How do you grip a surface that puts oily side chains right beside charged and polar ones? This site on a peptidyl-prolyl cis-trans isomerase from Gammaproteobacteria mixes phenylalanines, valines and a leucine with arginines, glutamines and hydroxyl-bearing loops. A binder has to cover the greasy parts while compensating any polar group it cuts off from water.

The target sequence is: MIRFETSHGAFVVELFPKEAPITVENFQRYVDDGHFDGTIFHRIVPGFVIQGGGFTADFVNKRTRAPISNEAQNGLKNLRGTLSMARTSDINSATSQFFVNLADNAFLDHGPRDFGYAVFGRSPYGC

The binder is a nanobody, and it starts as: QVQLVESGGGLVQPGRSLRLSCAASGYDFPRYYEAWYRQAPGKQRELVASIIIGRSPEYADSVKGRFTISRDNGKNTVYLQMNSLKPEDTAVYYCNVGLLEYWGQGTQVTVSS

Predicted complex (target, then binder):
Amino acid sequence: MIRFETSHGAFVVELFPKEAPITVENFQRYVDDGHFDGTIFHRIVPGFVIQGGGFTADFVNKRTRAPISNEAQNGLKNLRGTLSMARTSDINSATSQFFVNLADNAFLDHGPRDFGYAVFGRSPYGC
Amino acid sequence: QVQLVESGGGLVQPGRSLRLSCAASGYDFPRYYEAWYRQAPGKQRELVASIIIGRSPEYADSVKGRFTISRDNGKNTVYLQMNSLKPEDTAVYYCNVGLLEYWGQGTQVTVSS
């Protein structure tokens, strides 16, 4: 369990290391480094996602480690309250940015039309 | 490479209309999310209008009834029709497609007498 303190309150994240071992190890390293300190949710889309973990309030993108392999084939779905890794069009480009699903977003799941976005945790109390 | 190019901004008088365009190139983006944001000087970037696949368009309260987001069939182009423009609509307008982390330079809209 990881606790985040945000301007919109605190939320707790449960991680899924069995299903997303590479992603969880990567996320935990950023947490342990204090990487998320001072970051904002720079993309907020009500009823869809909130995304953060990369930019400070003055839109400075924090330096990241090397990207990780995409674990979207792990069988976890982008259901409301889950956390997934943000990325570019390269499926193996995720670093530190993540988003919280505010709805069941099945079109983000691994499938024939899109490789998808790797679910690695959930927040039972998140916004 | 992926590029987003916003266009259609300009200087207009209050009450006039503008139509913004956003052309996306480099990849065929999944069409599950298209949006327009704006940023006024000294303010944070705010969501103006969005389309999420399978849902009706959503708008910020300040633009409801005046702005219309739409997209072109068969092209990676998103539009924002802005009617009844007010001085408080003055901002740089940015588009966004998919959940990809690409931001263009935006297009300036200035509404002034």

Residues are numbered sequentially along each chain, not by an antibody scheme. Every structure here, and every gain, loss or lack of change, is a computational estimate rather than a measurement. Each variant is compared with the parent sequence, the best design up to that point.

What happens with E58->I in CDR2 plus L99->F and L100->F in CDR3? The combination is predicted to be strongly beneficial and becomes the parent sequence. Binder L99 already lies against target F48, F99, L108 and Y117. The larger phenylalanine keeps those partners and also reaches target V49 and R43, while the backbone hydrogen bond to R43 shifts from binder position 100 to 99. Binder F100 rests on target T88 and S89 as the leucine did, and I58 only grazes target V45 and P46. Fuller packing of the hydrophobic pocket is a plausible reason, though this variant cannot separate the three substitutions.

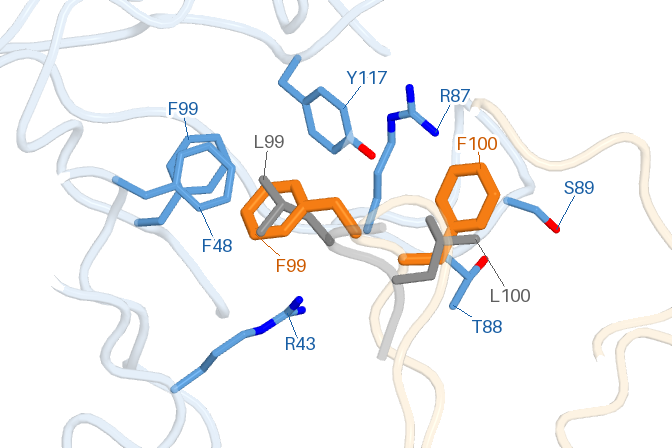
L99->F and L100->F, with old side chains in gray, new ones in orange, and target residues including R43, F48, T88 and F99 in blue. Each close-up shows one of several predicted models, with close polar atoms joined by dashes; the text counts only contacts that most of the models share.

Does a hydroxyl on the binder's pocket ring, F99->Y, make a difference? It is predicted to be strongly deleterious. The tyrosine holds on to target F48 and Y117 but loses R43, V49, F99 and L108, and binder E101 loses a hydrogen bond to target H42. In this setting, the polar tip seems to keep the ring from settling in.

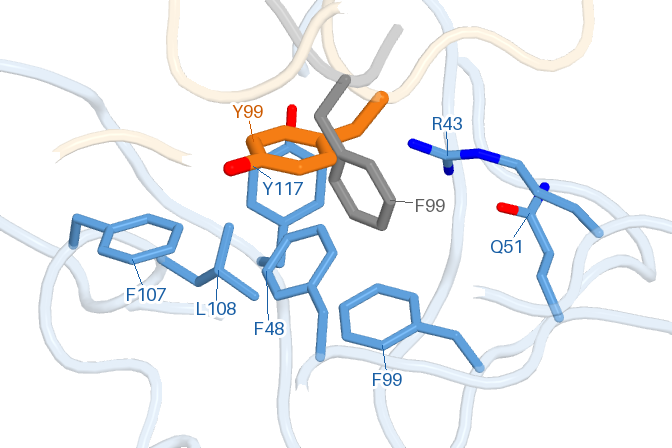
Binder F99->Y with target R43, F48, F99 and Y117.

How do S50->T and I52->V in CDR2 fare together with F100->G? The prediction is strongly deleterious. Binder T50 makes firmer contact with target V45, and V52 still meets target F48 and F107. Glycine, however, has no side chain to lay on target T88 and S89, and framework contacts with target R43, V45 and F59 disappear. The missing ring is a likely contributor, although it is not isolated here.

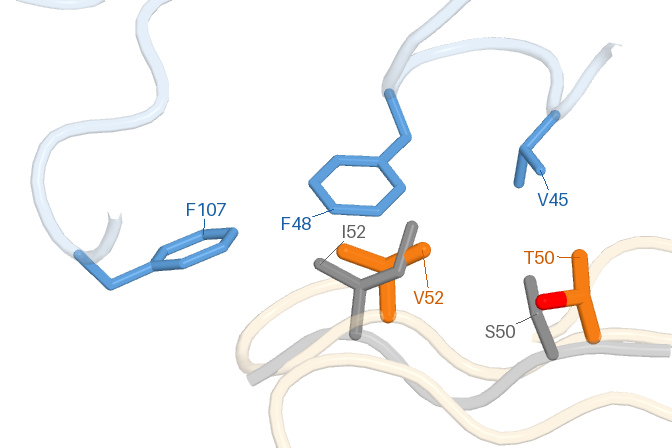
I52->V and S50->T with target V45, F48 and F107.

What about exchanging three tyrosines, with Y27->S and Y32->L in CDR1 and Y102->L in CDR3? This is predicted to be neutral, so the parent sequence stays. Binder positions 27 and 102 let go of the loop around target S89, and L32 keeps target F107 but not L108 or the hydrogen bond to D114. New contacts from binder V2 to target S89 and binder P30 to target D114 may compensate.

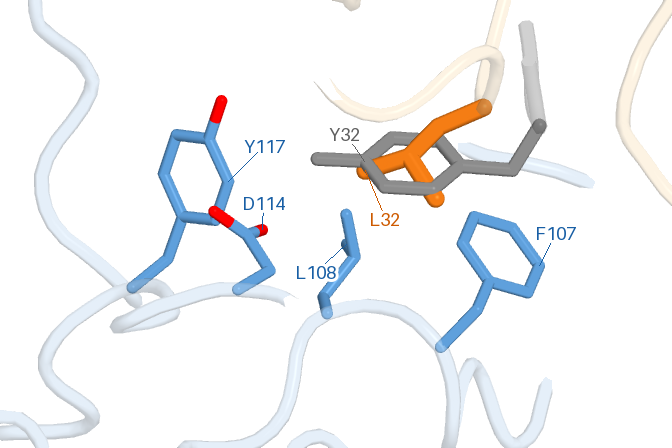
Y32->L with target F107, L108, D114 and Y117.

What follows from combining R55->W and I58->P in CDR2 with F100->Y? A strongly deleterious effect is predicted. In the parent sequence, binder R55 hydrogen-bonds to target N105 and the backbones of G47 and D104, a network tryptophan is unlikely to reproduce. The variant cannot be placed reliably on the target, so the cause remains uncertain.

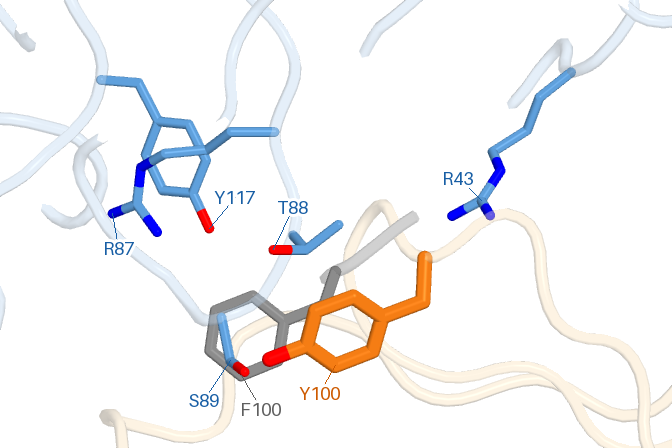
F100->Y with target R43, R87, T88 and S89.

And if F100->Y comes with S50->W and I53->W? This set is predicted to be deleterious. Binder W50 covers target V45 and P46, W53 stays on target F107, and Y100 stays on target T88 and S89. Binder R55 loses its hydrogen bond to the backbone of target D104, but otherwise the contacts offer little explanation.

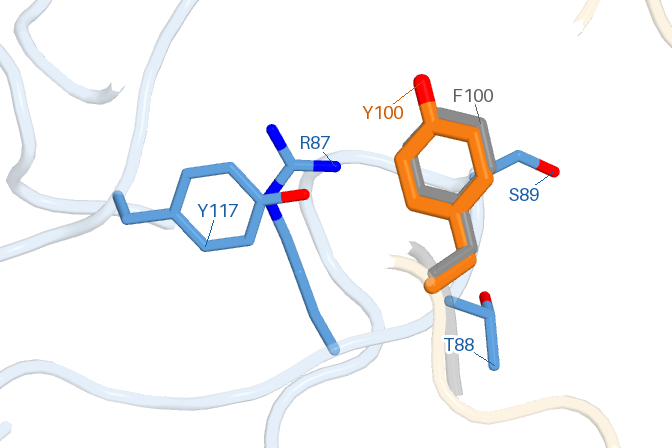
F100->Y with target R87, T88, S89 and Y117.

Where do I53->P, I58->K and F100->R lead? They are predicted to be strongly deleterious. Three hydrophobic side chains, which touched target F107, V45 and T88 among others, give way to a proline and two positive charges. Proline could distort CDR2, and the charges may suit an arginine-bearing site poorly, but there is no dependable model of the complex to check this against.

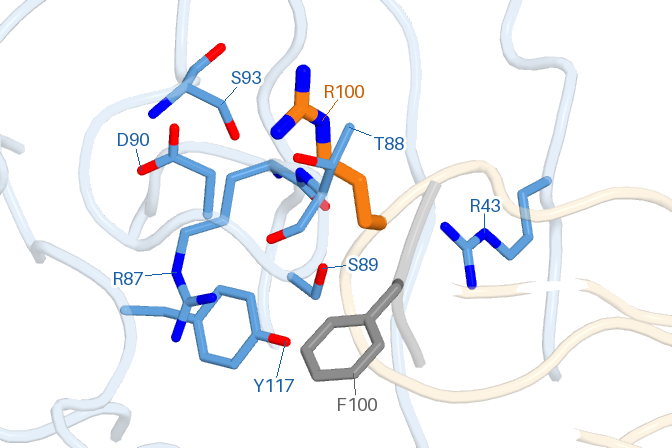
F100->R, with the variant laid onto the earlier design's pose, near target R43, R87, T88 and S89.

What does Y32->V do by itself? It is predicted to be beneficial and is carried forward. The tyrosine lay against target F107 and L108 and hydrogen-bonded to D114, whereas valine touches only F107. Binder Y33 also loses contact with target V45. These losses do not explain a gain, but they suggest that the bond to target D114 is dispensable.

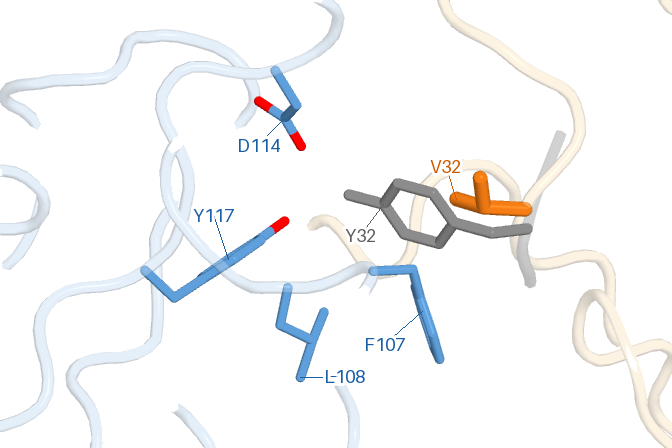
Y32->V with target F107, L108 and D114.

How does the new parent sequence respond to F99->L, the starting residue? The reversion is predicted to be strongly deleterious. Leucine retains the backbone hydrogen bond to target R43 and still touches R43, F48, F99 and L108, but falls short of V49 and Y117. This single substitution supports the idea that the pocket needs the reach of an aromatic ring.

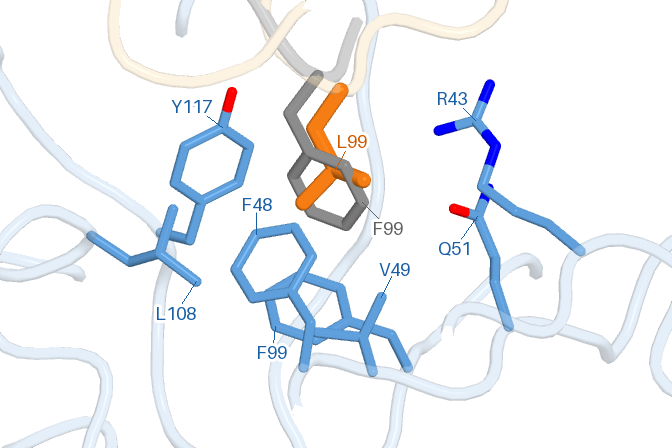
Binder F99->L with target F48, V49, F99 and Y117.

What is the effect of an acid next door, F100->D? It too is predicted to be strongly deleterious. Aspartate keeps target T88 but loses S89, and binder Y37 and F99 no longer press against target R43. A short, strongly hydrated carboxylate is probably a poor replacement for a broad ring lying on this loop.

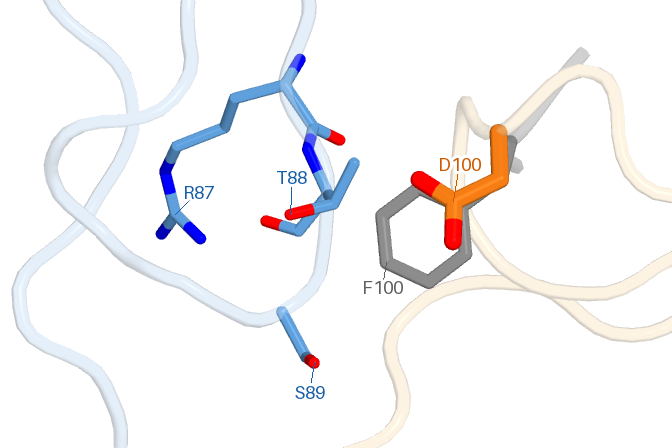
F100->D, with the old binder laid onto the new pose, beside target R87, T88 and S89.

What if R55->L, G98->F and F100->L arrive together? The predicted effect is strongly deleterious. Binder L55 has no side-chain donors for target G47, D104 or N105, and a ring at 98 adds bulk where glycine's backbone bonded to target Y117. Either could matter, as could the smaller residue at 100, but no trustworthy arrangement of the complex emerges to decide among them.

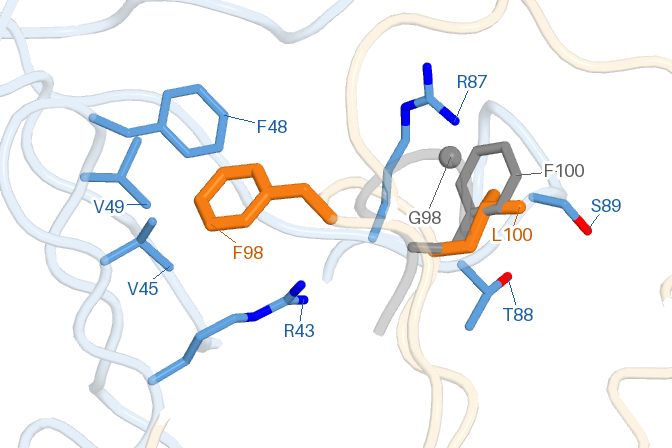
G98->F and F100->L, with the variant laid onto the earlier design's pose, near target R43, F48, T88 and S89.

How does N96->D in CDR3 turn out? It is predicted to be beneficial and joins the parent sequence. Asparagine's hydrogen bond to target R43 becomes a salt bridge, adding charge complementarity with almost no change in size. Binder W103 gains contacts with target H42 and F55, and binder Y33 regains target V45. Together these apparently outweigh the loss of the backbone hydrogen bond from binder F99 to target R43.

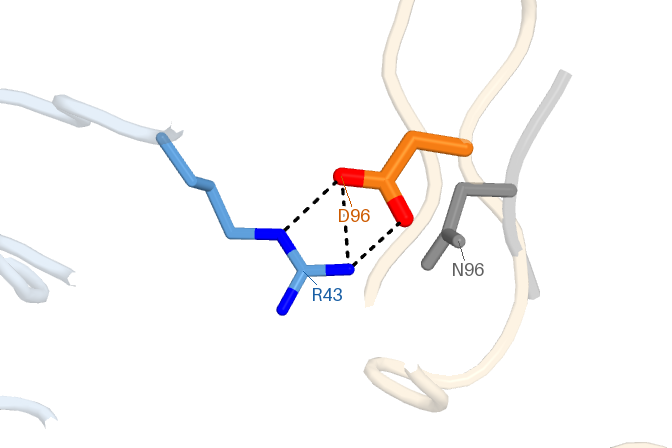
N96->D with target R43.

Does S50->T matter on its own? The prediction is neutral, and serine stays. Both residues merely brush target V45, so the extra methyl seems to have little to do. Binder R55 loses its bond to the backbone of target D104 at no evident cost.

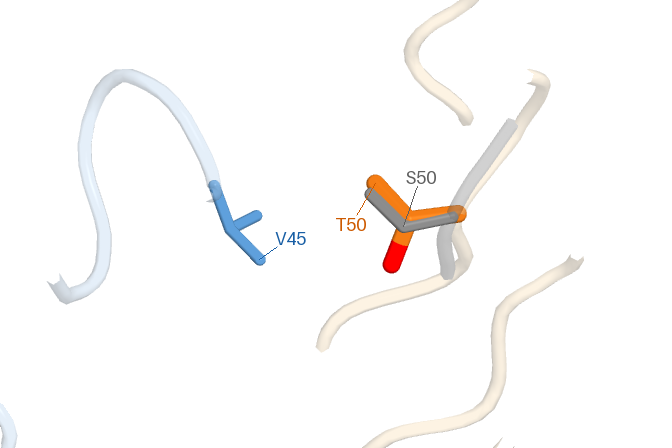
S50->T with target V45.

What does F99->Y do now that the binder carries V32 and D96? This time it is predicted to be neutral, and phenylalanine is retained. The tyrosine loses target L108 but stays against R43, F48, V49, F99 and Y117, and it hydrogen-bonds to target Q51. Finding a polar partner may repay the cost of burying the hydroxyl, which the earlier tyrosine variant did not manage. The same substitution can fare differently as the sequence around it changes.

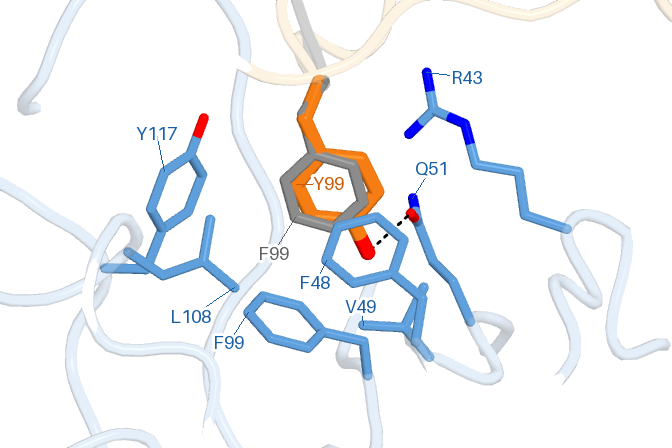
Binder F99->Y with target F48, V49, Q51 and Y117.

What comes of restoring three starting residues with V32->Y, D96->N and F100->L? This is predicted to be strongly deleterious. Binder Y32 recovers its contacts with target L108 and D114, but the salt bridge to target R43 reverts to a hydrogen bond, and L100 reaches target T88 without S89. Binder E101 also loses its backbone pairing with target R87. The result agrees with the single substitutions at 32 and 96, while leucine's share is unknown.

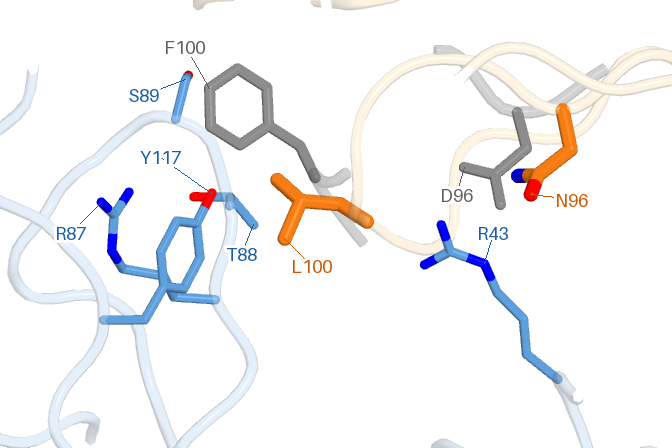
F100->L and D96->N with target R43, R87, T88 and S89.

How does F100->G behave alone? A strongly deleterious change is predicted. Glycine makes backbone hydrogen bonds to target R43 and R87, but the packing against T88 and S89 is gone. Binder Y27 also leaves target S89, and binder Y37 and F99 leave target R43. The ring thus appears to support neighboring contacts as well as making its own.

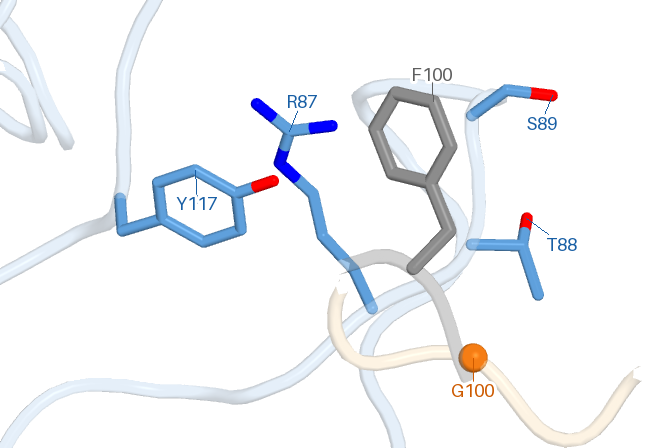
F100->G with target R87, T88 and S89.

What about shortening a CDR2 side chain with I53->V? This is predicted to be neutral, leaving the parent sequence unchanged. Valine meets target F107 just as isoleucine does, so the extra carbon seems unnecessary.

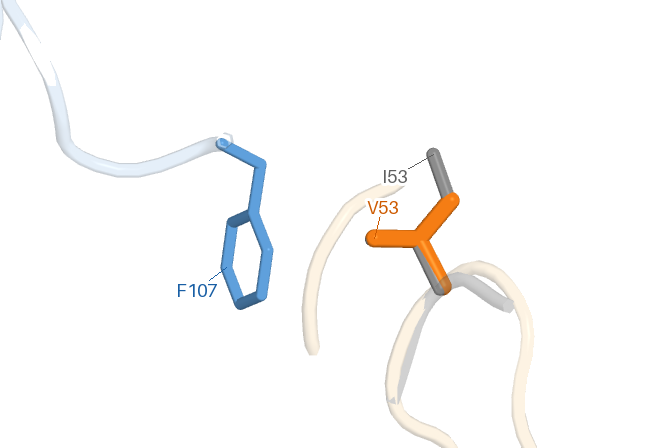
I53->V with target F107.

What happens when CDR3 gains a side chain through G98->I? The substitution is predicted to be strongly deleterious. Glycine lightly touches target Y117, and isoleucine only skims target R43. Farther away, binder R55 loses its bonds to target D104 and N105, and binder Y102 leaves target T88. A branched residue may force a different loop shape and so shift the binder.

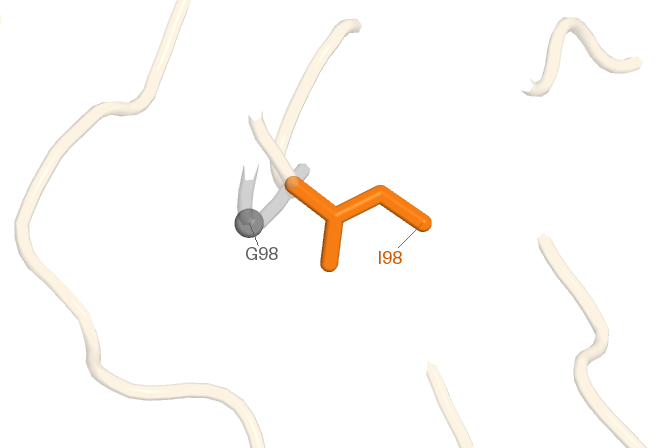
G98->I, with no target residue close enough to be drawn.

How does F100->R fare as a single substitution? It is predicted to be deleterious. Arginine still lies along target T88 and S89, and it adds a salt bridge to target D114 and a hydrogen bond to Y117. It also brings positive charge close to target R87, which may outweigh those gains. The retained packing could be why the penalty is smaller than for glycine or aspartate.

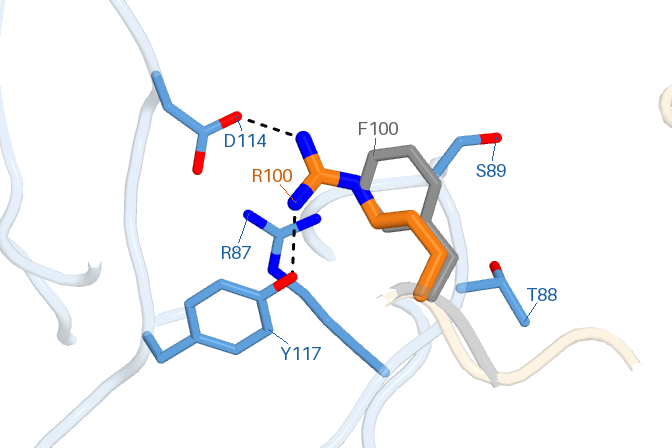
F100->R with target R87, T88, S89, D114 and Y117.

The best design overall carries Y32->V, E58->I, N96->D, L99->F and L100->F. It is predicted to be far better than the start, and its interface is modelled with confidence.

Its sequence is: QVQLVESGGGLVQPGRSLRLSCAASGYDFPRVYEAWYRQAPGKQRELVASIIIGRSPIYADSVKGRFTISRDNGKNTVYLQMNSLKPEDTAVYYCDVGFFEYWGQGTQVTVSS

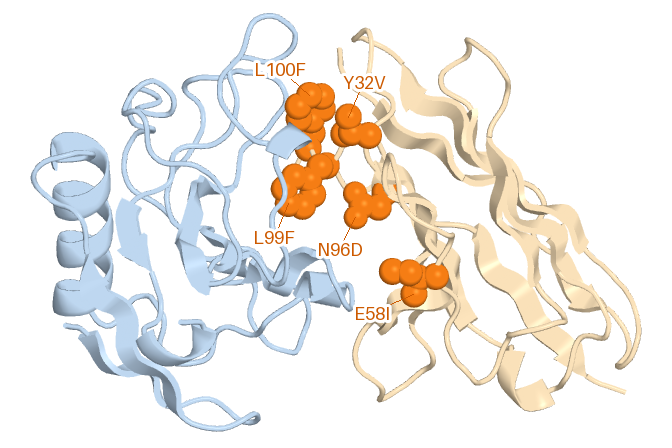
The whole final complex, with the target in pale blue, the binder in pale orange, and side chains that differ from the start as orange spheres.

The predictions favor a binder whose CDR3 carries the interface with two adjacent aromatic rings and a nearby acid. Phenylalanine at binder position 99 fills the pocket lined by target F48, V49, F99, L108 and Y117, and tyrosine matches it only in the variant where it bonds to target Q51. Phenylalanine at 100 covers target T88 and S89. Aspartate at 96 joins binder E101 in pairing with target R43.

Around that core, modest hydrophobic side chains suit target F107: valine at binder position 32, and isoleucine or valine at 53. Binder R55 supplies hydrogen bonds to target G47, D104 and N105 and looks worth keeping, although it is only ever replaced alongside other residues. The predictions argue against leucine at 99, against glycine or a charged side chain at 100, and against a bulky residue in place of the binder's G98.